# Designing a minibinder for universal stress protein Slr1101

The target is universal stress protein Slr1101 from Astrocoeniina.

Target sequence: MNNNTARERRVVIGVDRSQHSARAFQWYVKNMCNAETDRVLVVHAYERPAMAVYPYAHGHAYYEALQLSLKKDKKELEELWQNFEGKCKHYKLNYKLFKEESSRPGEAICKVASDEDAHVIVVGSRGCGTLRRTFLGSVSDYCLHQAHIPVAIIPPPS

Starting binder sequence: MFSEEERKEILEVLRDNWPEVGFREDQVVSLVQVILDDDDPEDSIDPVHIEMKSGMVIFVRLDVVKELLANR

Folding the sequences together gives this model.
């Protein structure tokens, strides 16, 4: 039996394919992380692709277009997870991946944070050094408005 | 703007409610209320902005902080 769970810190990190997300993850690892006590909850929200409507598309052509779109989306999602799970393994983090099908990433992040009783949400920002709502991404703006726990927003380099 | 006593009270409730985050007075560089640029001032959330020595910037909704202070 191990008694270390009394000090666990649950950190939700919202990620996507952007440089802001990669920077936020790297910043967390460098400046905030305690690998012995942190449980990192890596959250990504994705949508299935909308099917295009082609006026003259019939059976086979429509099917081929759909298959290419699904294959592209699957590959992009796999690359995202390979990247972030690889980082988690490289830094020997205690982590869990949350692959959320949702059109609202901020909502998905906040829901995981609530369901897992997280202590802090970490997200990246597009903003400059001064905090202006127009420089926040939709995810960080949503989290600021909706989360009832601390939200760490990692700005881009000034 | 927060007075020195208000800053201490806010840090205390943050520390008590999220000890895992590390809101220790010796780790905080600044604690201020910020006004997010908004097209409707009455809908502004005006979060508490906490800058840590690590460079981490943390936001907590002002209404959450006020509720915690009221429930002490």
């Amino acid at each position: 039996m191990n008694n270390n769970t009394a000090r666990e810190r649950r950190v939700v990190i919202g990620v996507d394919r952007s440089q802001h997300s990669a920077r936020a993850f790297q910043w967390y690892v460098k400046n905030m992380c305690n690998a012995e006590t942190d449980r990192v909850l890596v959250v990504h929200a994705y949508e299935r692709p909308a099917m295009a409507v082609y006026p003259y598309a019939h059976g086979h052509a429509y099917y081929e277009a759909l298959q290419l779109s699904l294959k592209k989306d699957k590959k992009e999602l796999e690359e995202l997870w390979q990247n972030f799970e690889g980082k988690c393994k490289h830094y020997k983090l205690n982590y869990k991946l949350f692959k959320e099908e949702s059109s609202r990433p901020g909502e998905a992040i906040c829901k995981v944070a609530s369901d897992e009783d997280a202590h802090v949400i970490v997200v990246g920002s597009r903003g400059c050094g001064t905090l202006r709502r127009t420089f926040l991404g939709s995810v960080s703006d949503y989290c600021l408005h909706q989360a009832h726990i601390p939200v760490a927003i990692i700005p881009p380099p000034s | 703007m927060f007075s020195e006593e208000e800053r201490k009270e806010i840090l205390e409730v943050l520390r008590d409610n999220w000890p895992e985050v590390g809101f220790r007075e010796d780790q905080v560089v600044s604690l201020v209320q910020v006004i997010l640029d908004d097209d409707d001032p009455e809908d502004s959330i005006d979060p508490v902005h906490i800058e840590m020595k690590s460079g981490m910037v943390i936001f907590v909704r002002l209404d959450v902080v006020k509720e915690l202070l009221a429930n002490r």

All structures and binding changes here are computed predictions, not measurements.

## Around target H145

Q: Relative to the starting binder, our first reference, is the I45A mutant predicted to bind more tightly or more loosely?

A: More tightly, and it becomes the reference. Binder loop residue I45 packs against target L144 and H145, whereas alanine only grazes H145. Binder R61 moves its hydrogen bond from the backbone of target H145 to that of Q146 and packs against both, which may explain the gain.

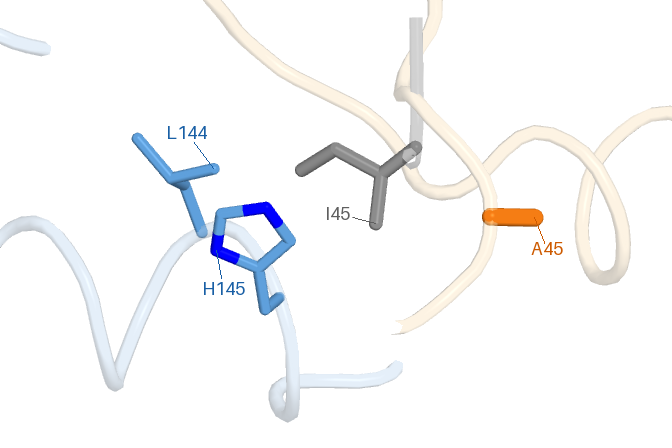
Binder I45A near target L144 and H145, with the old side chain gray, the new one orange and target residues blue. In every panel, a dashed line is a polar contact in that particular model; the discussion ignores those that don't recur across predictions.

Q: How does R61E change the predicted affinity?

A: It lowers it sharply. From strand 3, binder R61 packs against target H145, Q146 and H148, hydrogen bonding to H148 and the Q146 backbone. With glutamate, no reliable complex emerges. A shorter, negative side chain presumably cannot replace arginine's reach and hydrogen bond donors.

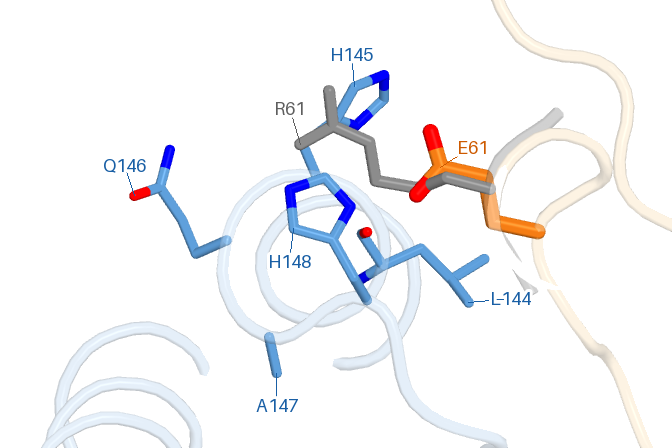
Binder R61E beside target residues L144 through H148.

## Strands and neighboring loops

Q: Is the I35P mutant expected to bind worse?

A: No, about equally, so the reference stays. Neither residue at this position in binder strand 1 makes lasting contact with the target.

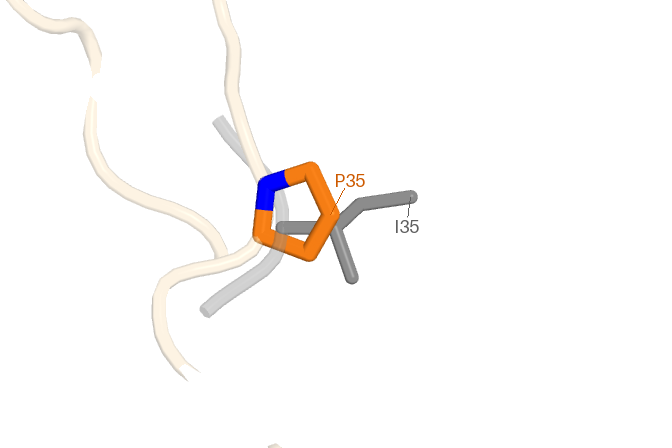
Binder I35P, with no target residue near enough to draw.

Q: How do E20Q, V21L, S54M and F59V together look for predicted binding?

A: Very poor, with no dependable docking. In the reference, binder E20 forms a salt bridge with target R7 and hydrogen bonds to R9 and H119. Binder V21 brushes the same region, S54 rests on target W27, and F59 packs against target L144 and I153. Losing the charge at 20 or the ring at 59 could hurt, but the substitutions cannot be judged separately.

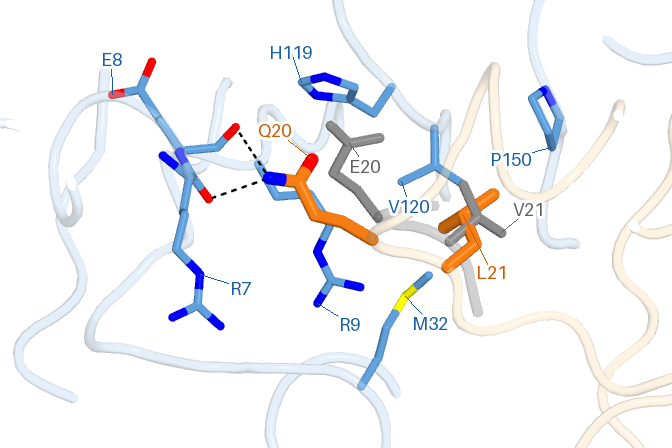
Binder E20Q and V21L near target R7, R9, H119 and P150.

Q: A colleague expects the mutant with W18F, R24D, F59Y and R61E to bind more poorly than the reference. Do the predictions agree?

A: Yes, far more poorly. Binder F18 keeps target I149 and P150 but loses H119, position 24 stays out of contact, and Y59 adds target L136. Binder E61 lies against target L144 without arginine's hydrogen bonds. R61E is the likeliest cause, since it is damaging alone.

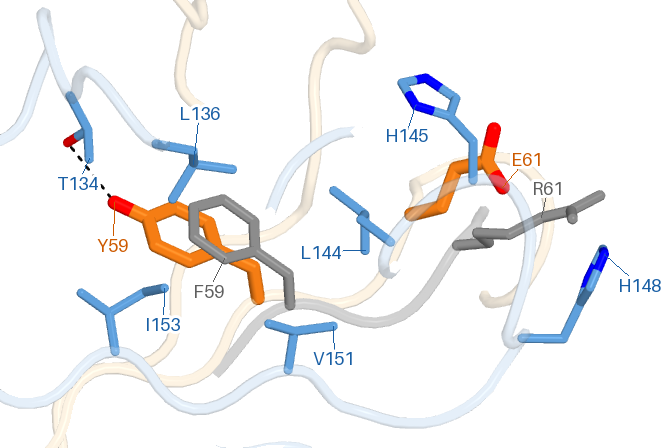
Binder F59Y and R61E near target L136, L144, H148 and I153.

Q: Is the V57I mutant a tighter or a looser binder in the model?

A: Neither; it roughly matches the reference and is not kept. Binder position 57, in strand 3, bonds to target I153 backbone to backbone, which valine and isoleucine both allow.

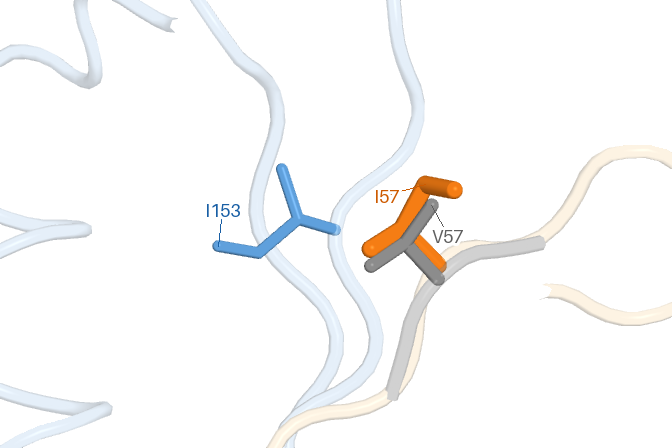
Binder V57I next to target I153.

Q: What do I35P, A45I, P47H and K66E together do to the predicted affinity?

A: They raise it, and all four enter the reference. In binder strand 2, H47 keeps proline's packing on target L144 and adds a hydrogen bond to its backbone, which proline cannot donate. The restored I45 packs on target H145, as does binder L36, while R61 returns its bond from the target's Q146 backbone to that of H145. Binder positions 35 and 66 make no lasting contact. The histidine bond is a plausible contributor, though P47H is never tested alone.

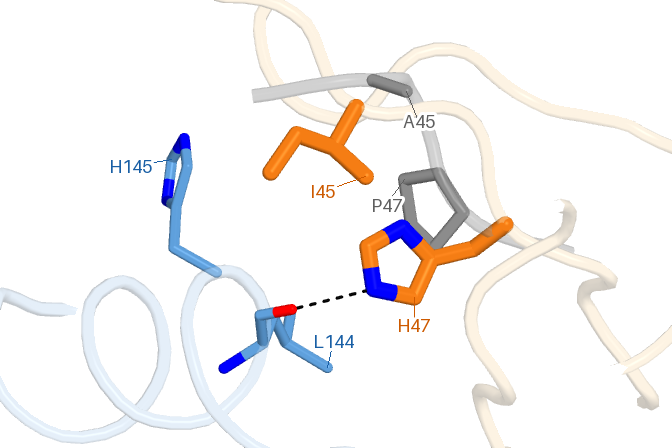
Binder P47H and A45I against target L144 and H145.

Q: Is the mutant with W18P, P35I, M56Q and I58A expected to bind worse?

A: Yes, much worse, and it docks differently. In the reference, binder W18 covers target I149 and P150, M56 covers W27, M32 and A152, and I58 covers P150 and A152. In the mutant, P18 has no stable contact, while I35, Q56 and A58 merely skim another region, including target V53 and Y63. Removing so much hydrophobic surface probably undermines the original fit.

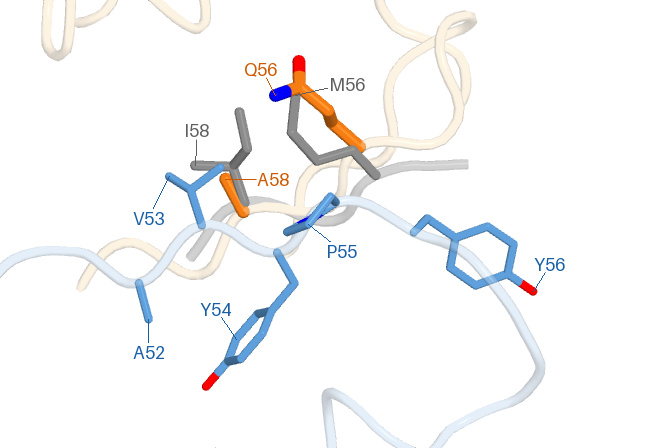
Binder M56Q and I58A near target residues A52 through Y56, with the old binder superimposed on the mutant.

Q: How does the combination of V21A, V57Y, F59Y and R61I look for modelled binding?

A: Very poor. Binder Y57 gains packing on target F135 and P155, and Y59 keeps phenylalanine's contacts. However, binder A21 loses its packing on target H119, M56 trades target M32 for I154, and I61 makes only glancing contacts around H148. Isoleucine's side chain cannot hydrogen bond, so losing arginine may outweigh the added packing.

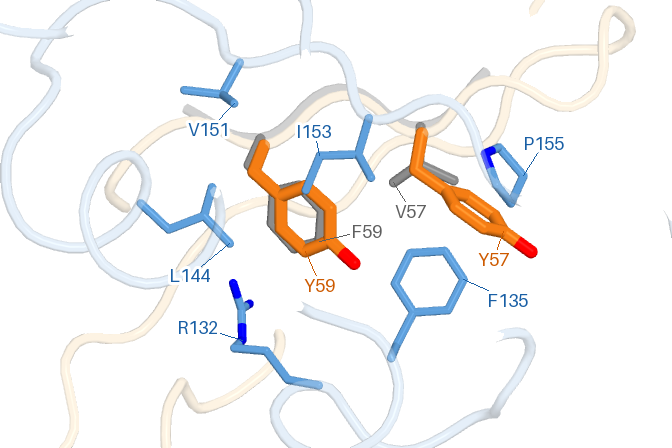
Binder F59Y and V57Y near target F135, L144, I153 and P155.

Q: My colleague thinks H49R weakens binding. Is that the prediction?

A: No, binding is comparable, and the reference stands. Binder H49, in strand 2, has no consistent partner here, and arginine only brushes target L131. Binder S54 also loses its packing on target W27, at no evident cost.

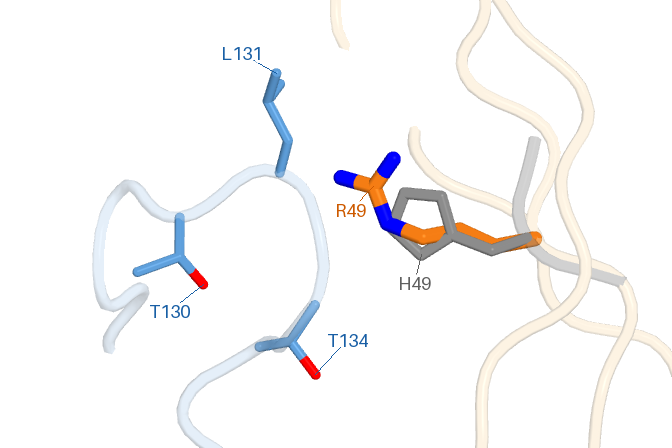
Binder H49R near target T130, L131 and T134.

## From target H119 to P155

Q: Is the V21W mutant predicted to be tighter or looser than the reference?

A: Far looser. Binder loop residue V21 packs on target H119, while tryptophan reaches R9, M32 and V120 instead. Its binder neighbors lose contacts: W18 with target I149, E20 with H119, and F23 with P150. The large ring appears to displace a loop that already fits.

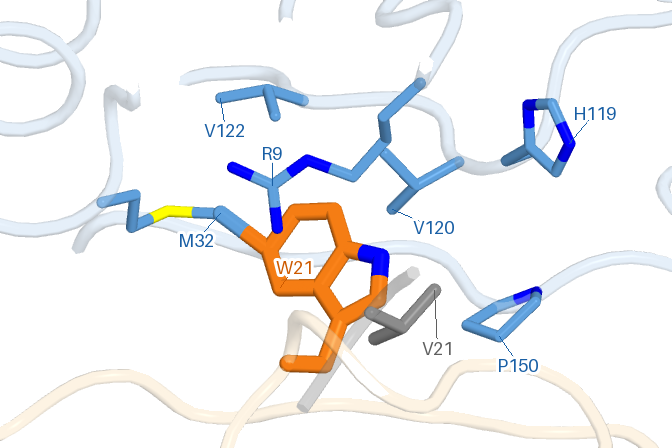
Binder V21W among target R9, M32, H119, V120 and P150.

Q: How do W18Y, D43R, I58V and R61K together change the expected affinity?

A: They lower it greatly, leaving no convincing bound arrangement. Binder W18 and I58, which both pack on target P150, become smaller, and D43 reverses its charge beside target H145. Lysine keeps the charge of binder R61 but may not reproduce its bonds to target H145 and H148. No single cause is isolated.

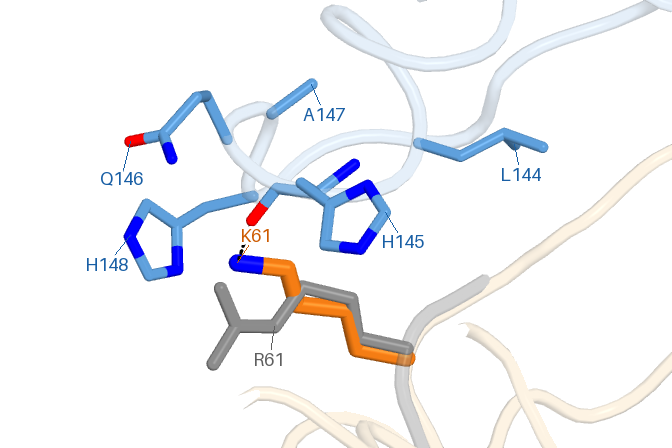
Binder R61K alongside target residues L144 through H148.

Q: Will the D16E mutant bind worse, according to the model?

A: No, about equally, and it is set aside. This position in binder helix 1 keeps its negative charge and has no regular target partner with either residue.

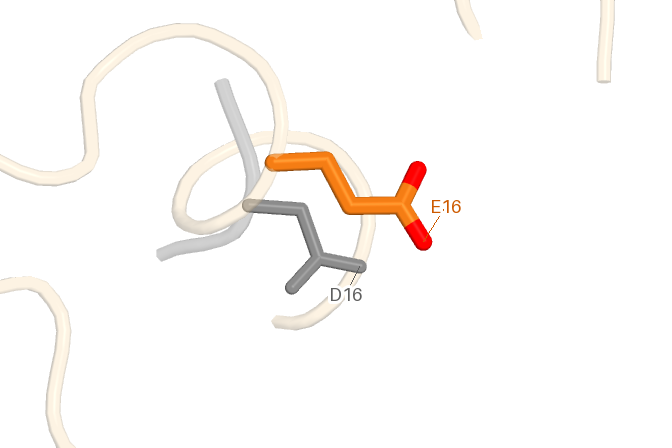
Binder D16E, with no target residue within drawing range.

Q: What is the predicted outlook for E20D, D43Q, F59P and R61K combined?

A: Very poor; the model finds no trustworthy complex. Proline removes both the ring that binder F59 packs on target L144 and I153 and the backbone NH available for pairing with V151. Binder D20 may be too short for the salt bridge to target R7, Q43 alters a light contact with H145, and R61 is replaced again. Several of these could contribute.

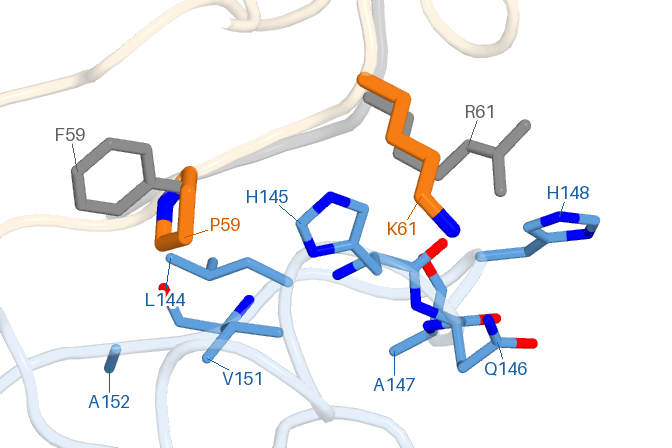
Binder F59P and R61K near target L144, H148 and V151, with the mutant overlaid on the reference.

Q: Is a colleague right to expect weaker binding from G55N?

A: No, predicted binding is similar, and the substitution is not adopted. At the start of binder strand 3, glycine and asparagine alike only graze target P155.

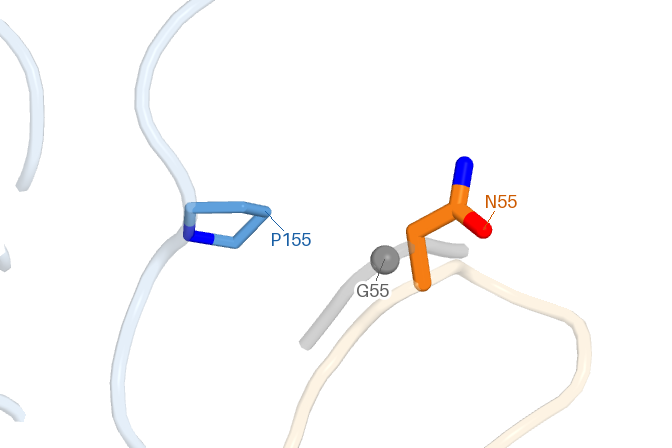
Binder G55N beside target P155.

Q: Does the S54V mutant come out tighter or looser in the predictions?

A: Tighter, and it becomes the reference. Both serine and valine in this binder loop pack on target W27, while binder M56 loses its packing on A152. The contacts alone do not explain the gain, but a compact nonpolar side chain may suit the tryptophan ring better than a hydroxyl does.

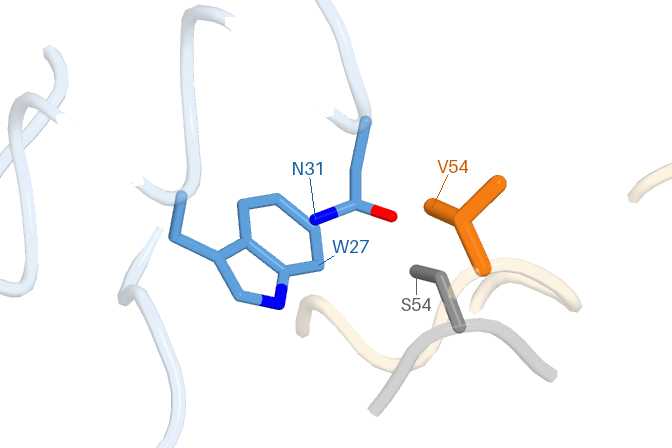
Binder S54V near target W27 and N31.

## Around target H145 and H148

Q: What happens to the modelled affinity with E20K, D43E, R61H and V64F together?

A: It falls steeply, and no credible binding mode remains. Binder K20 puts a positive charge near target R9, and E43 changes a residue whose backbone bonds to H145. Binder H61 is shorter than arginine, and F64 may crowd target H148, where valine packs from helix 2. Their separate effects are unknown.

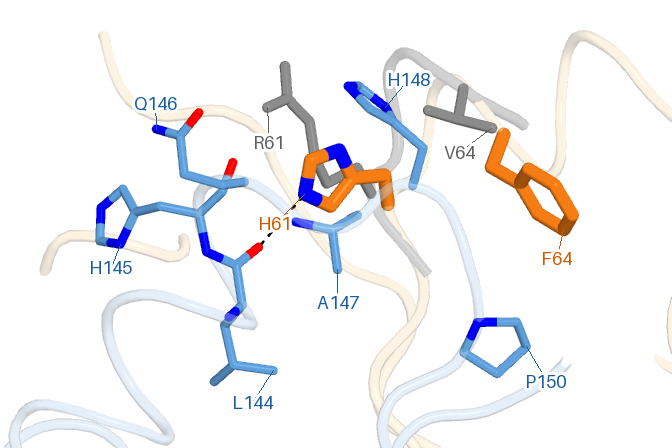
Binder R61H and V64F near target H145, H148 and P150.

Q: Is the V60W mutant predicted to bind worse?

A: Yes, much worse. In binder strand 3, V60 packs on target P150. Tryptophan keeps that contact and adds I149 and a hydrogen bond to the H148 backbone. However, binder W18 shifts from target I149 toward M32 and V120, and E20 loses its packing on R9 and its hydrogen bond to H119. The added bulk seems to push the loop out of place.

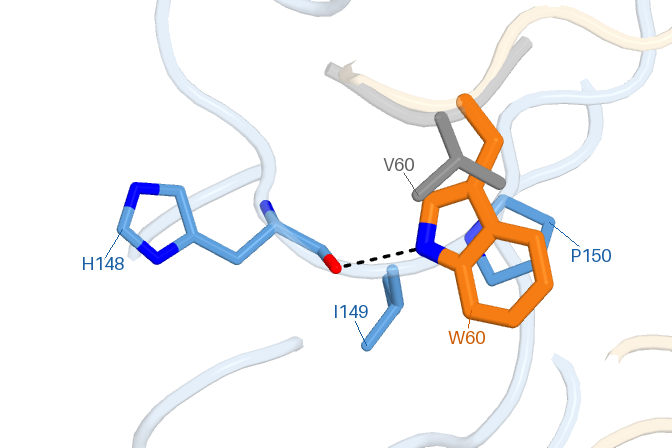
Binder V60W against target H148, I149 and P150.

Q: How does D43S look for predicted binding?

A: Unremarkable, with little change, so the reference stays. The backbone of binder loop residue D43 hydrogen bonds to target H145, which serine only brushes, while binder V54 gains packing on target N31. That bond appears dispensable.

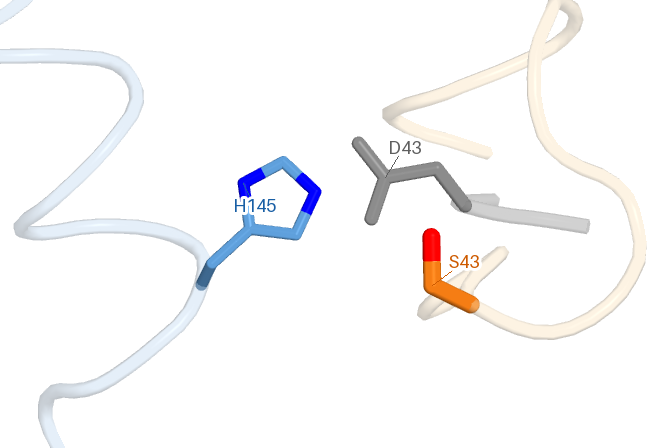
Binder D43S next to target H145.

## What this target wants

The best design is the reference established by S54V, with predicted binding far better than the start. It carries I35P, P47H, S54V and K66E, position 45 having returned to isoleucine.

Final binder sequence: MFSEEERKEILEVLRDNWPEVGFREDQVVSLVQVPLDDDDPEDSIDHVHIEMKVGMVIFVRLDVVEELLANR

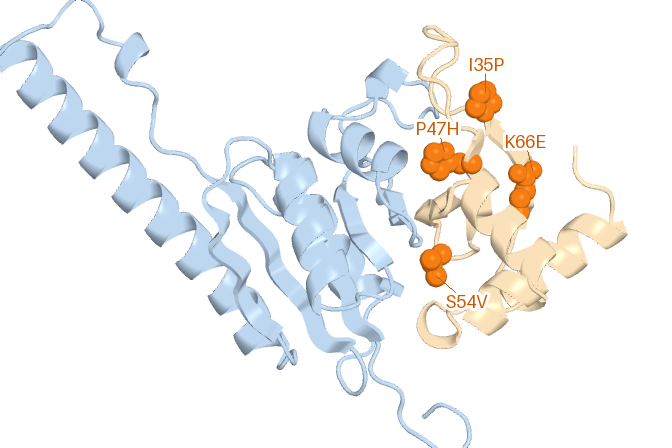
The final complex, with the target pale blue, the binder pale orange and side chains that differ from the start as orange spheres.

The predictions favor a binder whose strand 3 pairs with the target's backbone, V57 with I153 and F59 with V151. Hydrophobic binder side chains surround this pairing: M56 on target W27 and M32, I58 and V60 on P150, and F59 on L144 and I153. The case for M56, I58 and F59 rests on their contacts and on combined substitutions only.

Arginine is favored at binder position 61, beside target H145 and H148. Every mutant replacing it fares far worse in the model, though only glutamate is tested alone. Valine is preferred to serine at binder 54, against target W27, and histidine at 47 belongs to a favorable combination that adds a bond to the target's L144 backbone.

The predictions also favor preserving the binder loop containing W18, E20, V21 and F23 against target R9, H119, I149 and P150. Avoid tryptophan at binder 21 or 60, where new contacts come at that loop's expense. The conservative or peripheral substitutions tried singly at binder 16, 35, 43, 49, 55 and 57 make little predicted difference.